Interviewer: The target is an Immunity protein 63 domain-containing protein from Pseudomonadota.

Target sequence: MTKIVQAVNAMISNPDKIKSVVPNGQEFFFIYKDKYKWSILKNEQEDYLLFYYAESMDLDEIINLSNSNWQHLNFIKYAVSEIRTREAAESFSELYTVVSEKAYGIDEMFKDIIADMDEDLPF

Starting minibinder: NEEKRKKLKSFKKQVLEMMAKSKDPEFMMMAMDALQMIDKAKPNKEDVDKVEKFVFFLKVQLSKEQQ

The two are predicted to dock like this:
Amino acid sequence: MTKIVQAVNAMISNPDKIKSVVPNGQEFFFIYKDKYKWSILKNEQEDYLLFYYAESMDLDEIINLSNSNWQHLNFIKYAVSEIRTREAAESFSELYTVVSEKAYGIDEMFKDIIADMDEDLPF
Amino acid sequence: NEEKRKKLKSFKKQVLEMMAKSKDPEFMMMAMDALQMIDKAKPNKEDVDKVEKFVFFLKVQLSKEQQ
Repeated sequence: MTKIVQAVNAMISNPDKIKSVVPNGQEFFFIYKDKYKWSILKNEQEDYLLFYYAESMDLDEIINLSNSNWQHLNFIKYAVSEIRTREAAESFSELYTVVSEKAYGIDEMFKDIIADMDEDLPF
Repeated sequence: NEEKRKKLKSFKKQVLEMMAKSKDPEFMMMAMDALQMIDKAKPNKEDVDKVEKFVFFLKVQLSKEQQ
């Protein structure tokens, strides 16, 4: 229980290790440290759901599983509504923000614009 | 377990509602598989989580049908 919140906080603190972000509906799939496959979503009840995939297949293969193969997908679900701590709510919400901003290129846009400060912007 | 039984009933309702919106026979086959999974599901975390994930999958498939 507490280990998942620690892991989420570590991922938030190391955003450059969050890669291969792919949106699929309202769900964001990503890889941490080129190894650990995850997805995160916010559902209609405003609950944050984080999924860990214990699979050898790539994210693209997981996303494109046929309906019969979805029944056999190995994953573990973590939900803020099940953990019921303020820490989990804050950490999962922040991870969702970090991952979603990467999916839409917002992180890259900010990095590019902020780099202009080294060049003494006119304004 | 009463909470988990309520979740399963809610997921079943969602699957039925999606079936009413779809015109795709392949979606209907997937939705029928989901209904069977829900009927066999026990009110425990593992089974409910698998149902929940499959319902999210169906929502994505339905949205693609609208494109």

Designer: All the structures and binding effects here are computed from modelled interfaces, not measured.

Interviewer: Do Asp49Leu and Lys53Ile strengthen the binder's predicted hold on the target?

Designer: No, predicted binding gets far weaker. In the starting design, our reference, both sit on the third helix. Asp49 forms a salt bridge with the target's Lys77, while Lys53 pairs with its Glu27 and hydrogen-bonds to its Tyr53. Hydrocarbon side chains can do neither, which may explain why the variant finds no reliable placement.

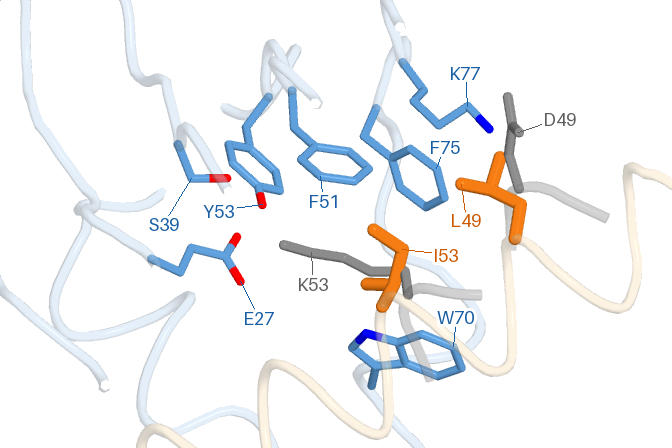
Lys53Ile and Asp49Leu near the target's Glu27, Tyr53 and Lys77, with old side chains gray, new ones orange and target residues blue. Each close-up shows one of several predicted models, with close polar atoms joined by dashes; a bond that most other predictions lack is treated as absent in the text.

Interviewer: What's the predicted outcome of Asp49Gln, Lys50Gln and Val60Thr?

Designer: A large reduction, with no dependable bound structure. In the reference, the binder's Asp49 and Lys50 lie against the target's Phe75, and Val60 against its Asn24. Glutamine is polar but neutral, so losing the salt bridge to Lys77 is a plausible cause, though the mutations can't be separated.

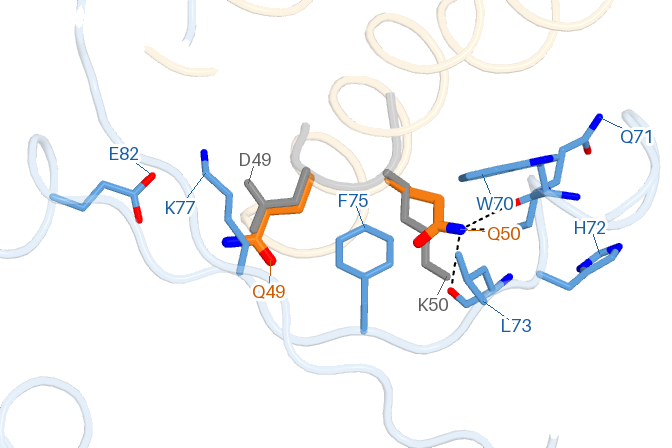
Lys50Gln and Asp49Gln with the target's Phe75 and Lys77.

Interviewer: Weaker or stronger in the model: the binder with Met29His, Met30Phe and Asp49Tyr?

Designer: Much weaker, and its position is uncertain. On the binder's second helix, Met30 rests on the target's Asn67, which Met29 only grazes. Rings there may fit poorly, and tyrosine at 49 again removes the charge facing the target's Lys77. The starting design remains the reference.

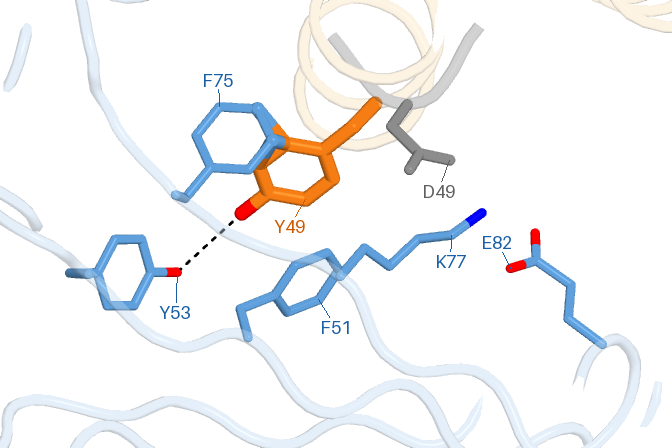
Asp49Tyr beside the target's Phe75, Lys77 and Glu82.

Interviewer: Is the variant with Lys53Arg and Val60Thr predicted to be a poorer binder than the reference?

Designer: No, a better one, and it becomes the reference. Arginine preserves lysine's links to the target's Glu27 and Tyr53, and its flat, charged tip may suit the neighbouring Phe51, Trp70 and Phe75. Thr60 touches the target's Gly25 as well as Asn24, and the binder's Lys64 gains a hydrogen bond to Asn24. Either mutation could be responsible.

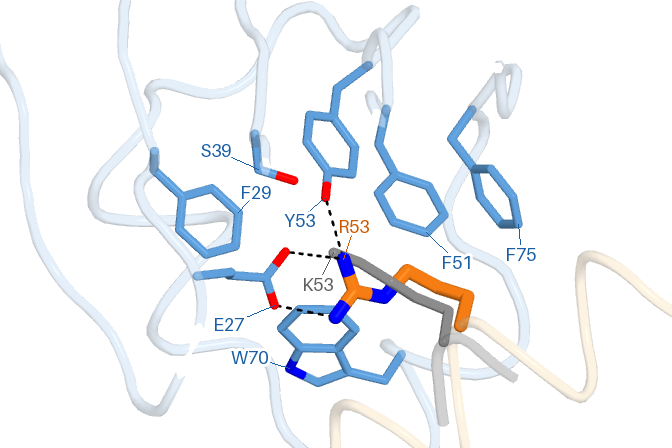
Lys53Arg among the target's Glu27, Phe51, Tyr53, Trp70 and Phe75.

Interviewer: Claim: the variant with Asp33Glu and Glu52Phe is a better predicted binder than the reference. Agree or disagree?

Designer: Disagree; it's predicted to bind worse, so we drop it. The longer side chain at binder position 33 moves its hydrogen bond from the target's Asn67 to Gln71. Phe52 nestles against the target's Leu49, Phe51 and Lys77 but gives up a salt bridge to that lysine. The added packing may not repay the lost charge pair.

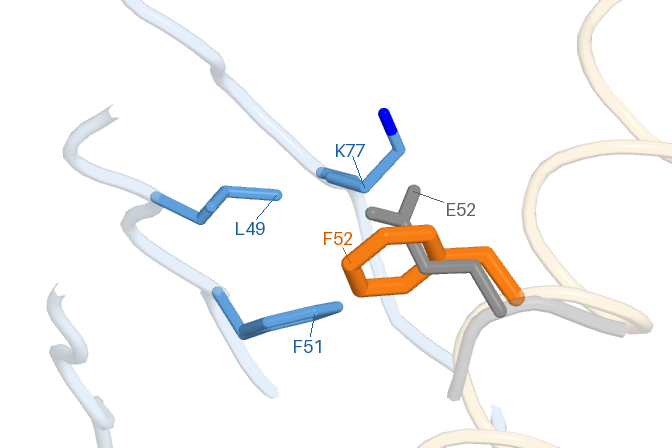
Glu52Phe with the target's Leu49, Phe51 and Lys77.

Interviewer: Compare the variant carrying Arg53Gln and Phe56Leu with the reference: which is expected to bind more tightly?

Designer: The reference, by a wide margin. The variant has no convincing docked arrangement. Glutamine cannot replace Arg53's salt bridge to the target's Glu27, and leucine shrinks a side chain that covers the target's Leu41, Asn43 and Leu49. This pair alone can't tell us which matters more.

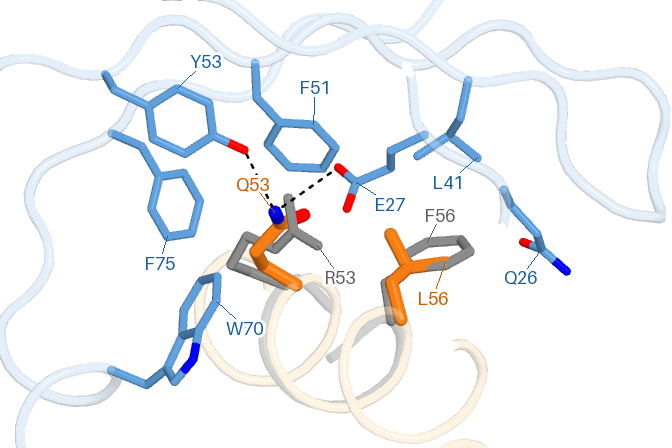
Arg53Gln and Phe56Leu near the target's Glu27, Leu41, Phe51 and Tyr53.

Interviewer: Do Met29Glu and Arg53Tyr strengthen predicted binding?

Designer: No, it gets weaker. The binder's new tyrosine fits among the target's Phe51, Leu73 and Phe75 and still hydrogen-bonds to the target's Tyr53, but the salt bridge to Glu27 is gone. The binder's Glu29 merely brushes the target's Asn67. Aromatic packing seems an incomplete substitute for arginine's charge.

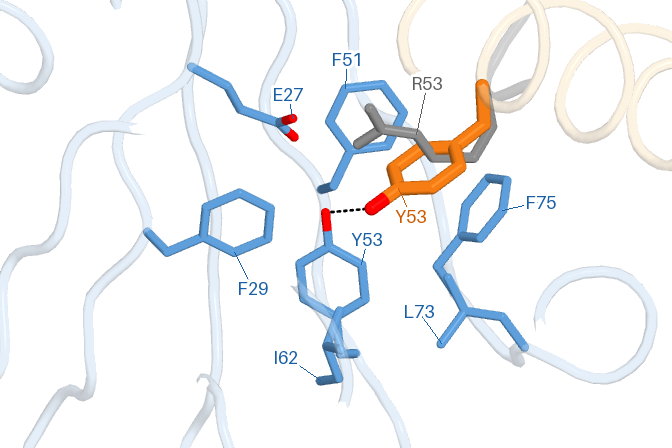
Arg53Tyr with the target's Glu27, Phe51, Tyr53, Leu73 and Phe75.

Interviewer: What's the computed outcome of Arg53Val and Phe57Trp?

Designer: A large reduction, without a trustworthy placement. Valine lacks the reach and charge that let Arg53 engage the target's Glu27. The binder's Phe57 sits against the target's Asn67 and Trp70, where a larger ring might be crowded. We keep the reference.

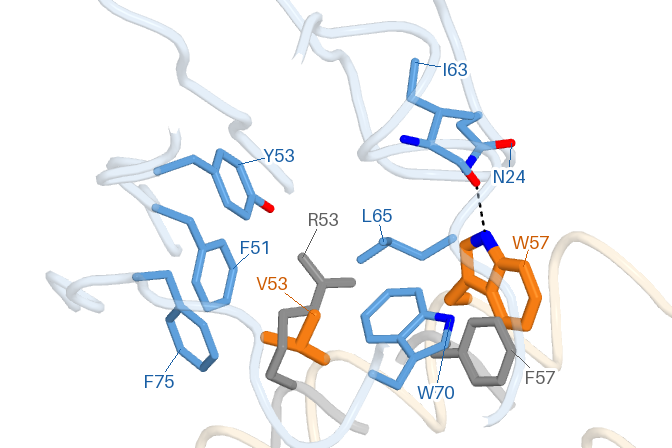
Arg53Val and Phe57Trp near the target's Phe51, Tyr53, Trp70 and Phe75.

Interviewer: Weaker or stronger, by prediction: the binder with Met37Phe, Lys50Arg and Phe56Asp?

Designer: Weaker. Phe37 keeps methionine's contact with the target's Gln71, and Arg50 adds hydrogen bonds to the backbone of the target's Gln71 and Leu73. But Asp56 retains only the target's Leu41, losing Asn43 and Leu49. Putting a charge against that greasy patch probably outweighs the new bonds.

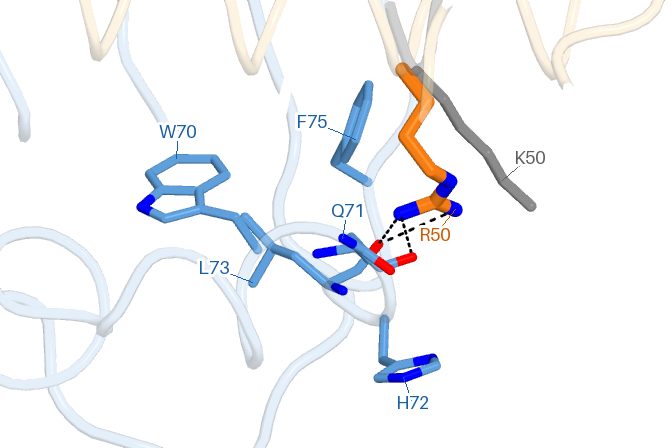
Lys50Arg beside the target's Gln71, Leu73 and Phe75.

Interviewer: Is the variant with Gln36Glu and Phe56Leu a poorer predicted binder than the reference?

Designer: No, it's a better one, and both mutations carry forward. Leu56 stays on the target's Leu41 and trades Asn43 and Leu49 for Phe51, a natural hydrophobic partner. Binder position 36 makes no lasting contact before or after, so leucine is the likelier contributor, though it isn't isolated. That also points to Arg53Gln as the trouble in the earlier pairing with Phe56Leu.

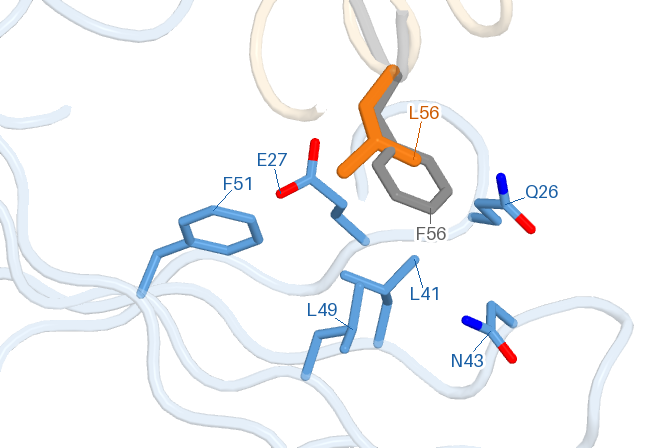
Phe56Leu with the target's Leu41, Asn43, Leu49 and Phe51.

Interviewer: Claim: Met30Tyr, Asp49Trp and Arg53Val together improve predicted binding over the reference. Agree or disagree?

Designer: Disagree; the prediction is far worse, with no settled binding mode. The binder loses the charges that pair with the target's Lys77 and Glu27, and gains bulky rings where Met30 meets the target's Asn67 and Asp49 meets its Phe75. The missing salt bridges are the likeliest explanation.

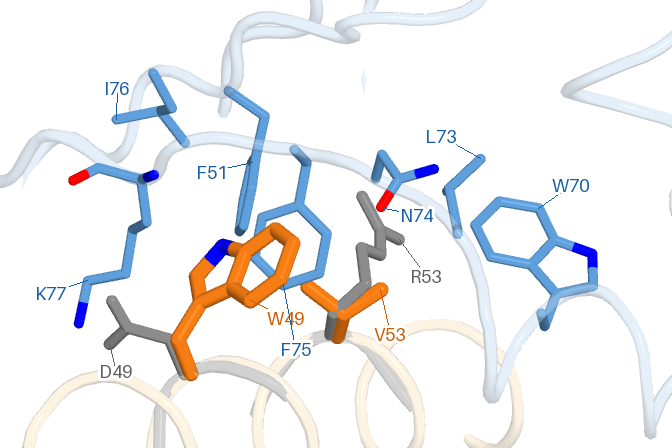
Arg53Val and Asp49Trp, laid onto the earlier design's pose, near the target's Phe51, Phe75 and Lys77.

Interviewer: Compare the variant carrying Lys45Gln and Asp49Ser with the reference: which binds more tightly in the model?

Designer: The reference, by far. At the start of the binder's third helix, Lys45 bonds to the backbone of the target's Lys77 and forms a salt bridge with its Glu82. Glutamine keeps just a hydrogen bond to Glu82. Ser49 still touches the target's Phe75 and Lys77 but has no charge to offer, suggesting that contact alone isn't enough there.

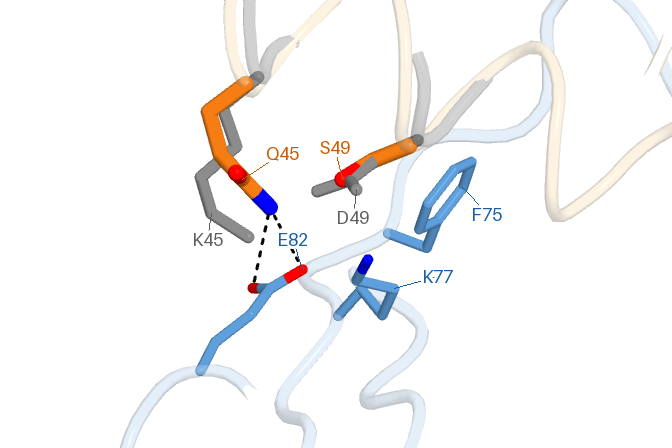
Asp49Ser and Lys45Gln with the target's Phe75, Lys77 and Glu82.

Interviewer: Do Lys45Glu, Leu56Ile and Phe57Gln strengthen predicted binding?

Designer: No, it stays about the same, so the reference stands. Ile56 keeps leucine's contacts with the target's Leu41 and Phe51, and Gln57 stays on its Trp70 while leaving Asn67. Glu45 turns a salt bridge with the target's Glu82 into a like-charge pairing, and the contacts don't explain why that is tolerated. It does suggest that Asp49Ser was the costlier change in the previous variant.

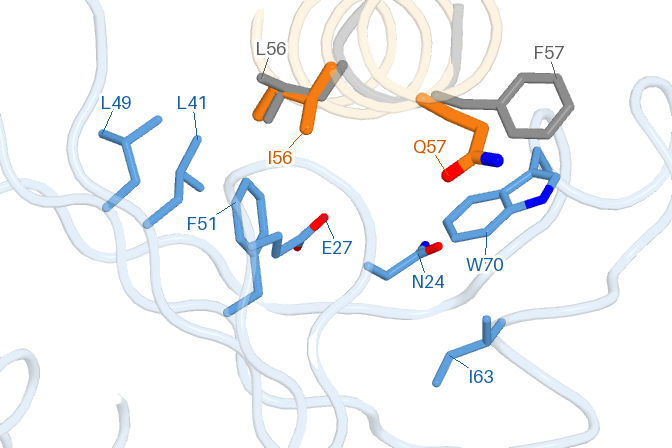
Leu56Ile and Phe57Gln near the target's Leu41, Phe51 and Trp70.

Interviewer: What's the predicted outcome of Asp49Arg, Lys50Asp and Arg53Met?

Designer: A large reduction, and the variant can't be placed with confidence. Arg49 would bring positive charge up to the target's Lys77, while Met53 cannot pair with its Glu27. The binder's Lys50 only skims the target's Phe75 in the reference, so reversing that charge may matter less.

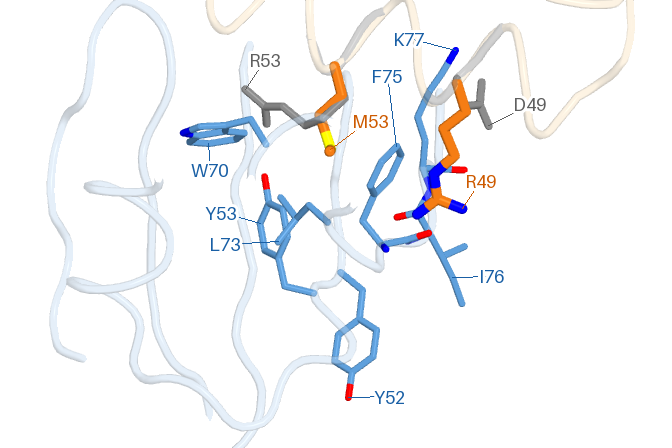
Arg53Met and Asp49Arg, laid onto the earlier design's pose, near the target's Tyr53, Phe75 and Lys77.

Interviewer: Weaker or stronger, as modelled: the binder with Met37Leu and Phe57Arg?

Designer: Neither, and they aren't kept. Leu37 loses methionine's contact with the target's Gln71. Arg57 still lies on the target's Trp70 and adds hydrogen bonds to its Asn67 and the backbone of Leu65. Gains and losses may cancel, or both positions may simply be permissive.

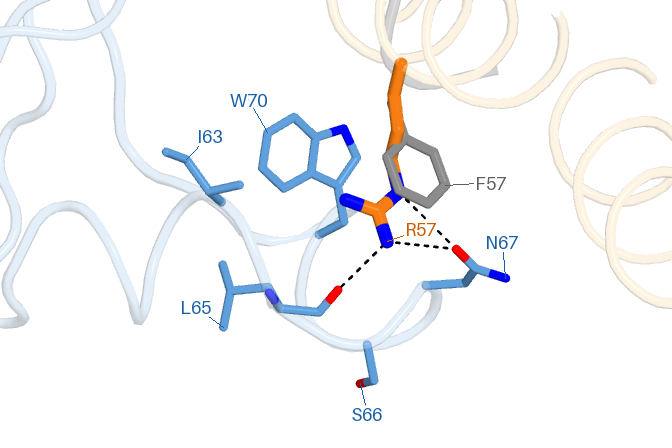
Phe57Arg with the target's Leu65, Asn67 and Trp70.

Interviewer: Is the variant with Met30Ser, Glu52Arg and Thr60Tyr expected to be a poorer binder than the reference?

Designer: Yes, much poorer, with no credible bound arrangement. Arg52 would repel the target's Lys77, which glutamate attracts. Ser30 offers less surface to the target's Asn67, and Tyr60 may be too large beside its Asn24 and Gly25. Any of these could contribute.

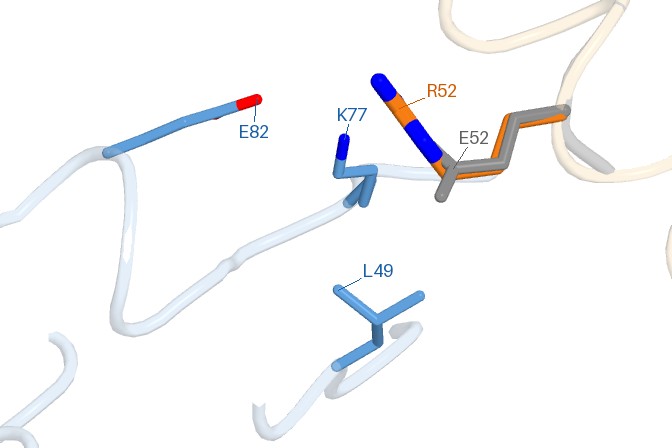
Glu52Arg, laid onto the earlier design's pose, near the target's Leu49, Lys77 and Glu82.

Interviewer: Claim: the variant with Lys45Glu, Arg53Tyr and Phe57Gln is predicted to bind better than the reference. Agree or disagree?

Designer: Disagree; the prediction is worse. Glu45 again faces the like charge of the target's Glu82. The binder's tyrosine packs into the aromatic patch without a salt bridge to the target's Glu27, although Gln57 now hydrogen-bonds to that glutamate. Since Lys45Glu and Phe57Gln were tolerated alongside Leu56Ile, losing arginine is the likely cost.

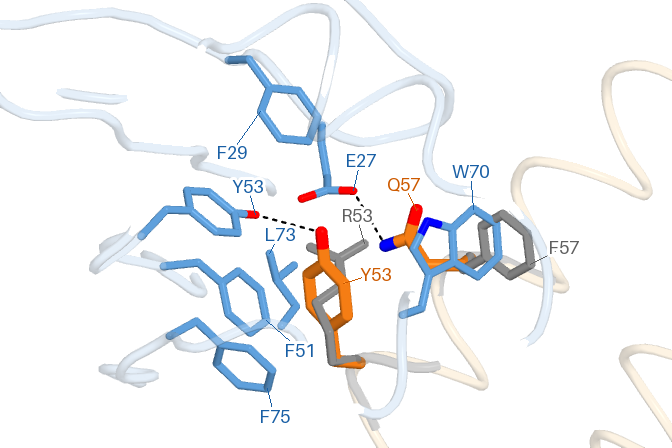
Arg53Tyr and Phe57Gln near the target's Glu27, Phe51, Tyr53 and Trp70.

Interviewer: Compare the variant carrying Met29Gln, Phe54Met and Gln61Lys with the reference: which is predicted to bind more tightly?

Designer: The variant, which becomes the reference. Met54 keeps phenylalanine's contacts with the target's Trp70 and Gln71 but leaves Asn67, and the binder's Arg53 and Phe57 now reach the target's Leu73. Flexible methionine may let the helix settle more comfortably. Gln29 hardly meets the target and Lys61 has no stable contact, though neither can be ruled out.

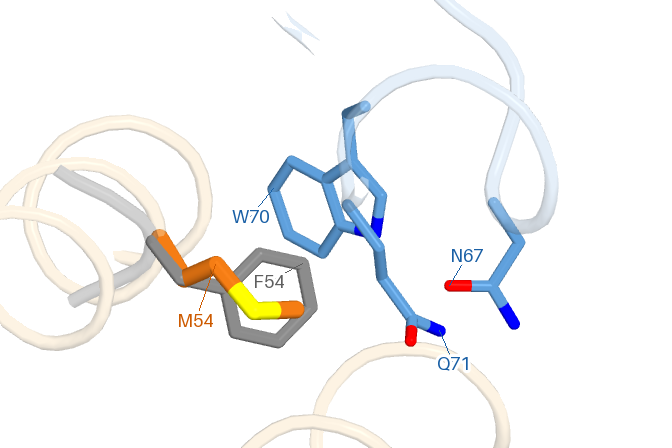
Phe54Met with the target's Asn67, Trp70 and Gln71.

Interviewer: Which design comes out best overall?

Designer: That last variant, predicted to bind far better than the start, with a confidently modelled interface. It carries Met29Gln, Gln36Glu, Lys53Arg, Phe54Met, Phe56Leu, Val60Thr and Gln61Lys.

Final sequence: NEEKRKKLKSFKKQVLEMMAKSKDPEFMQMAMDALEMIDKAKPNKEDVDKVERMVLFLKTKLSKEQQ

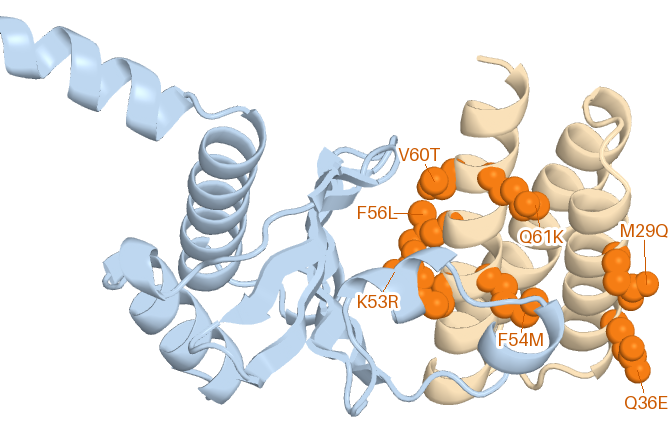
The final complex, with the target pale blue, the binder pale orange and side chains that differ from the start as orange spheres.

Interviewer: What does this target want from a binder?

Designer: The predictions favor a third helix that matches the target's charges around an aromatic patch. Binder position 53 suits a long, positive side chain, with arginine pairing with the target's Glu27, bonding to its Tyr53 and lying against its Phe51 and Phe75. Asp49 and Glu52 supply negative charge for the target's Lys77. Every variant replacing Asp49 is predicted to be far worse, though each has other mutations too.

Around that core, the predictions favor medium-sized hydrophobic side chains: methionine at 54 against the target's Trp70, and leucine or isoleucine at 56 against its Leu41 and Phe51. Threonine fits at 60 beside the target's Asn24, while the second helix's Met30 and Asp33 hold on to the target's Asn67. Binder positions 45 and 57 look more forgiving, with phenylalanine, glutamine and arginine at 57 all reaching the target's Trp70.

The changes to avoid, on these predictions, are removing or reversing the charges at 49, 52 and 53, and putting an acid at 56. Extra packing or hydrogen bonds elsewhere don't appear to make up for them.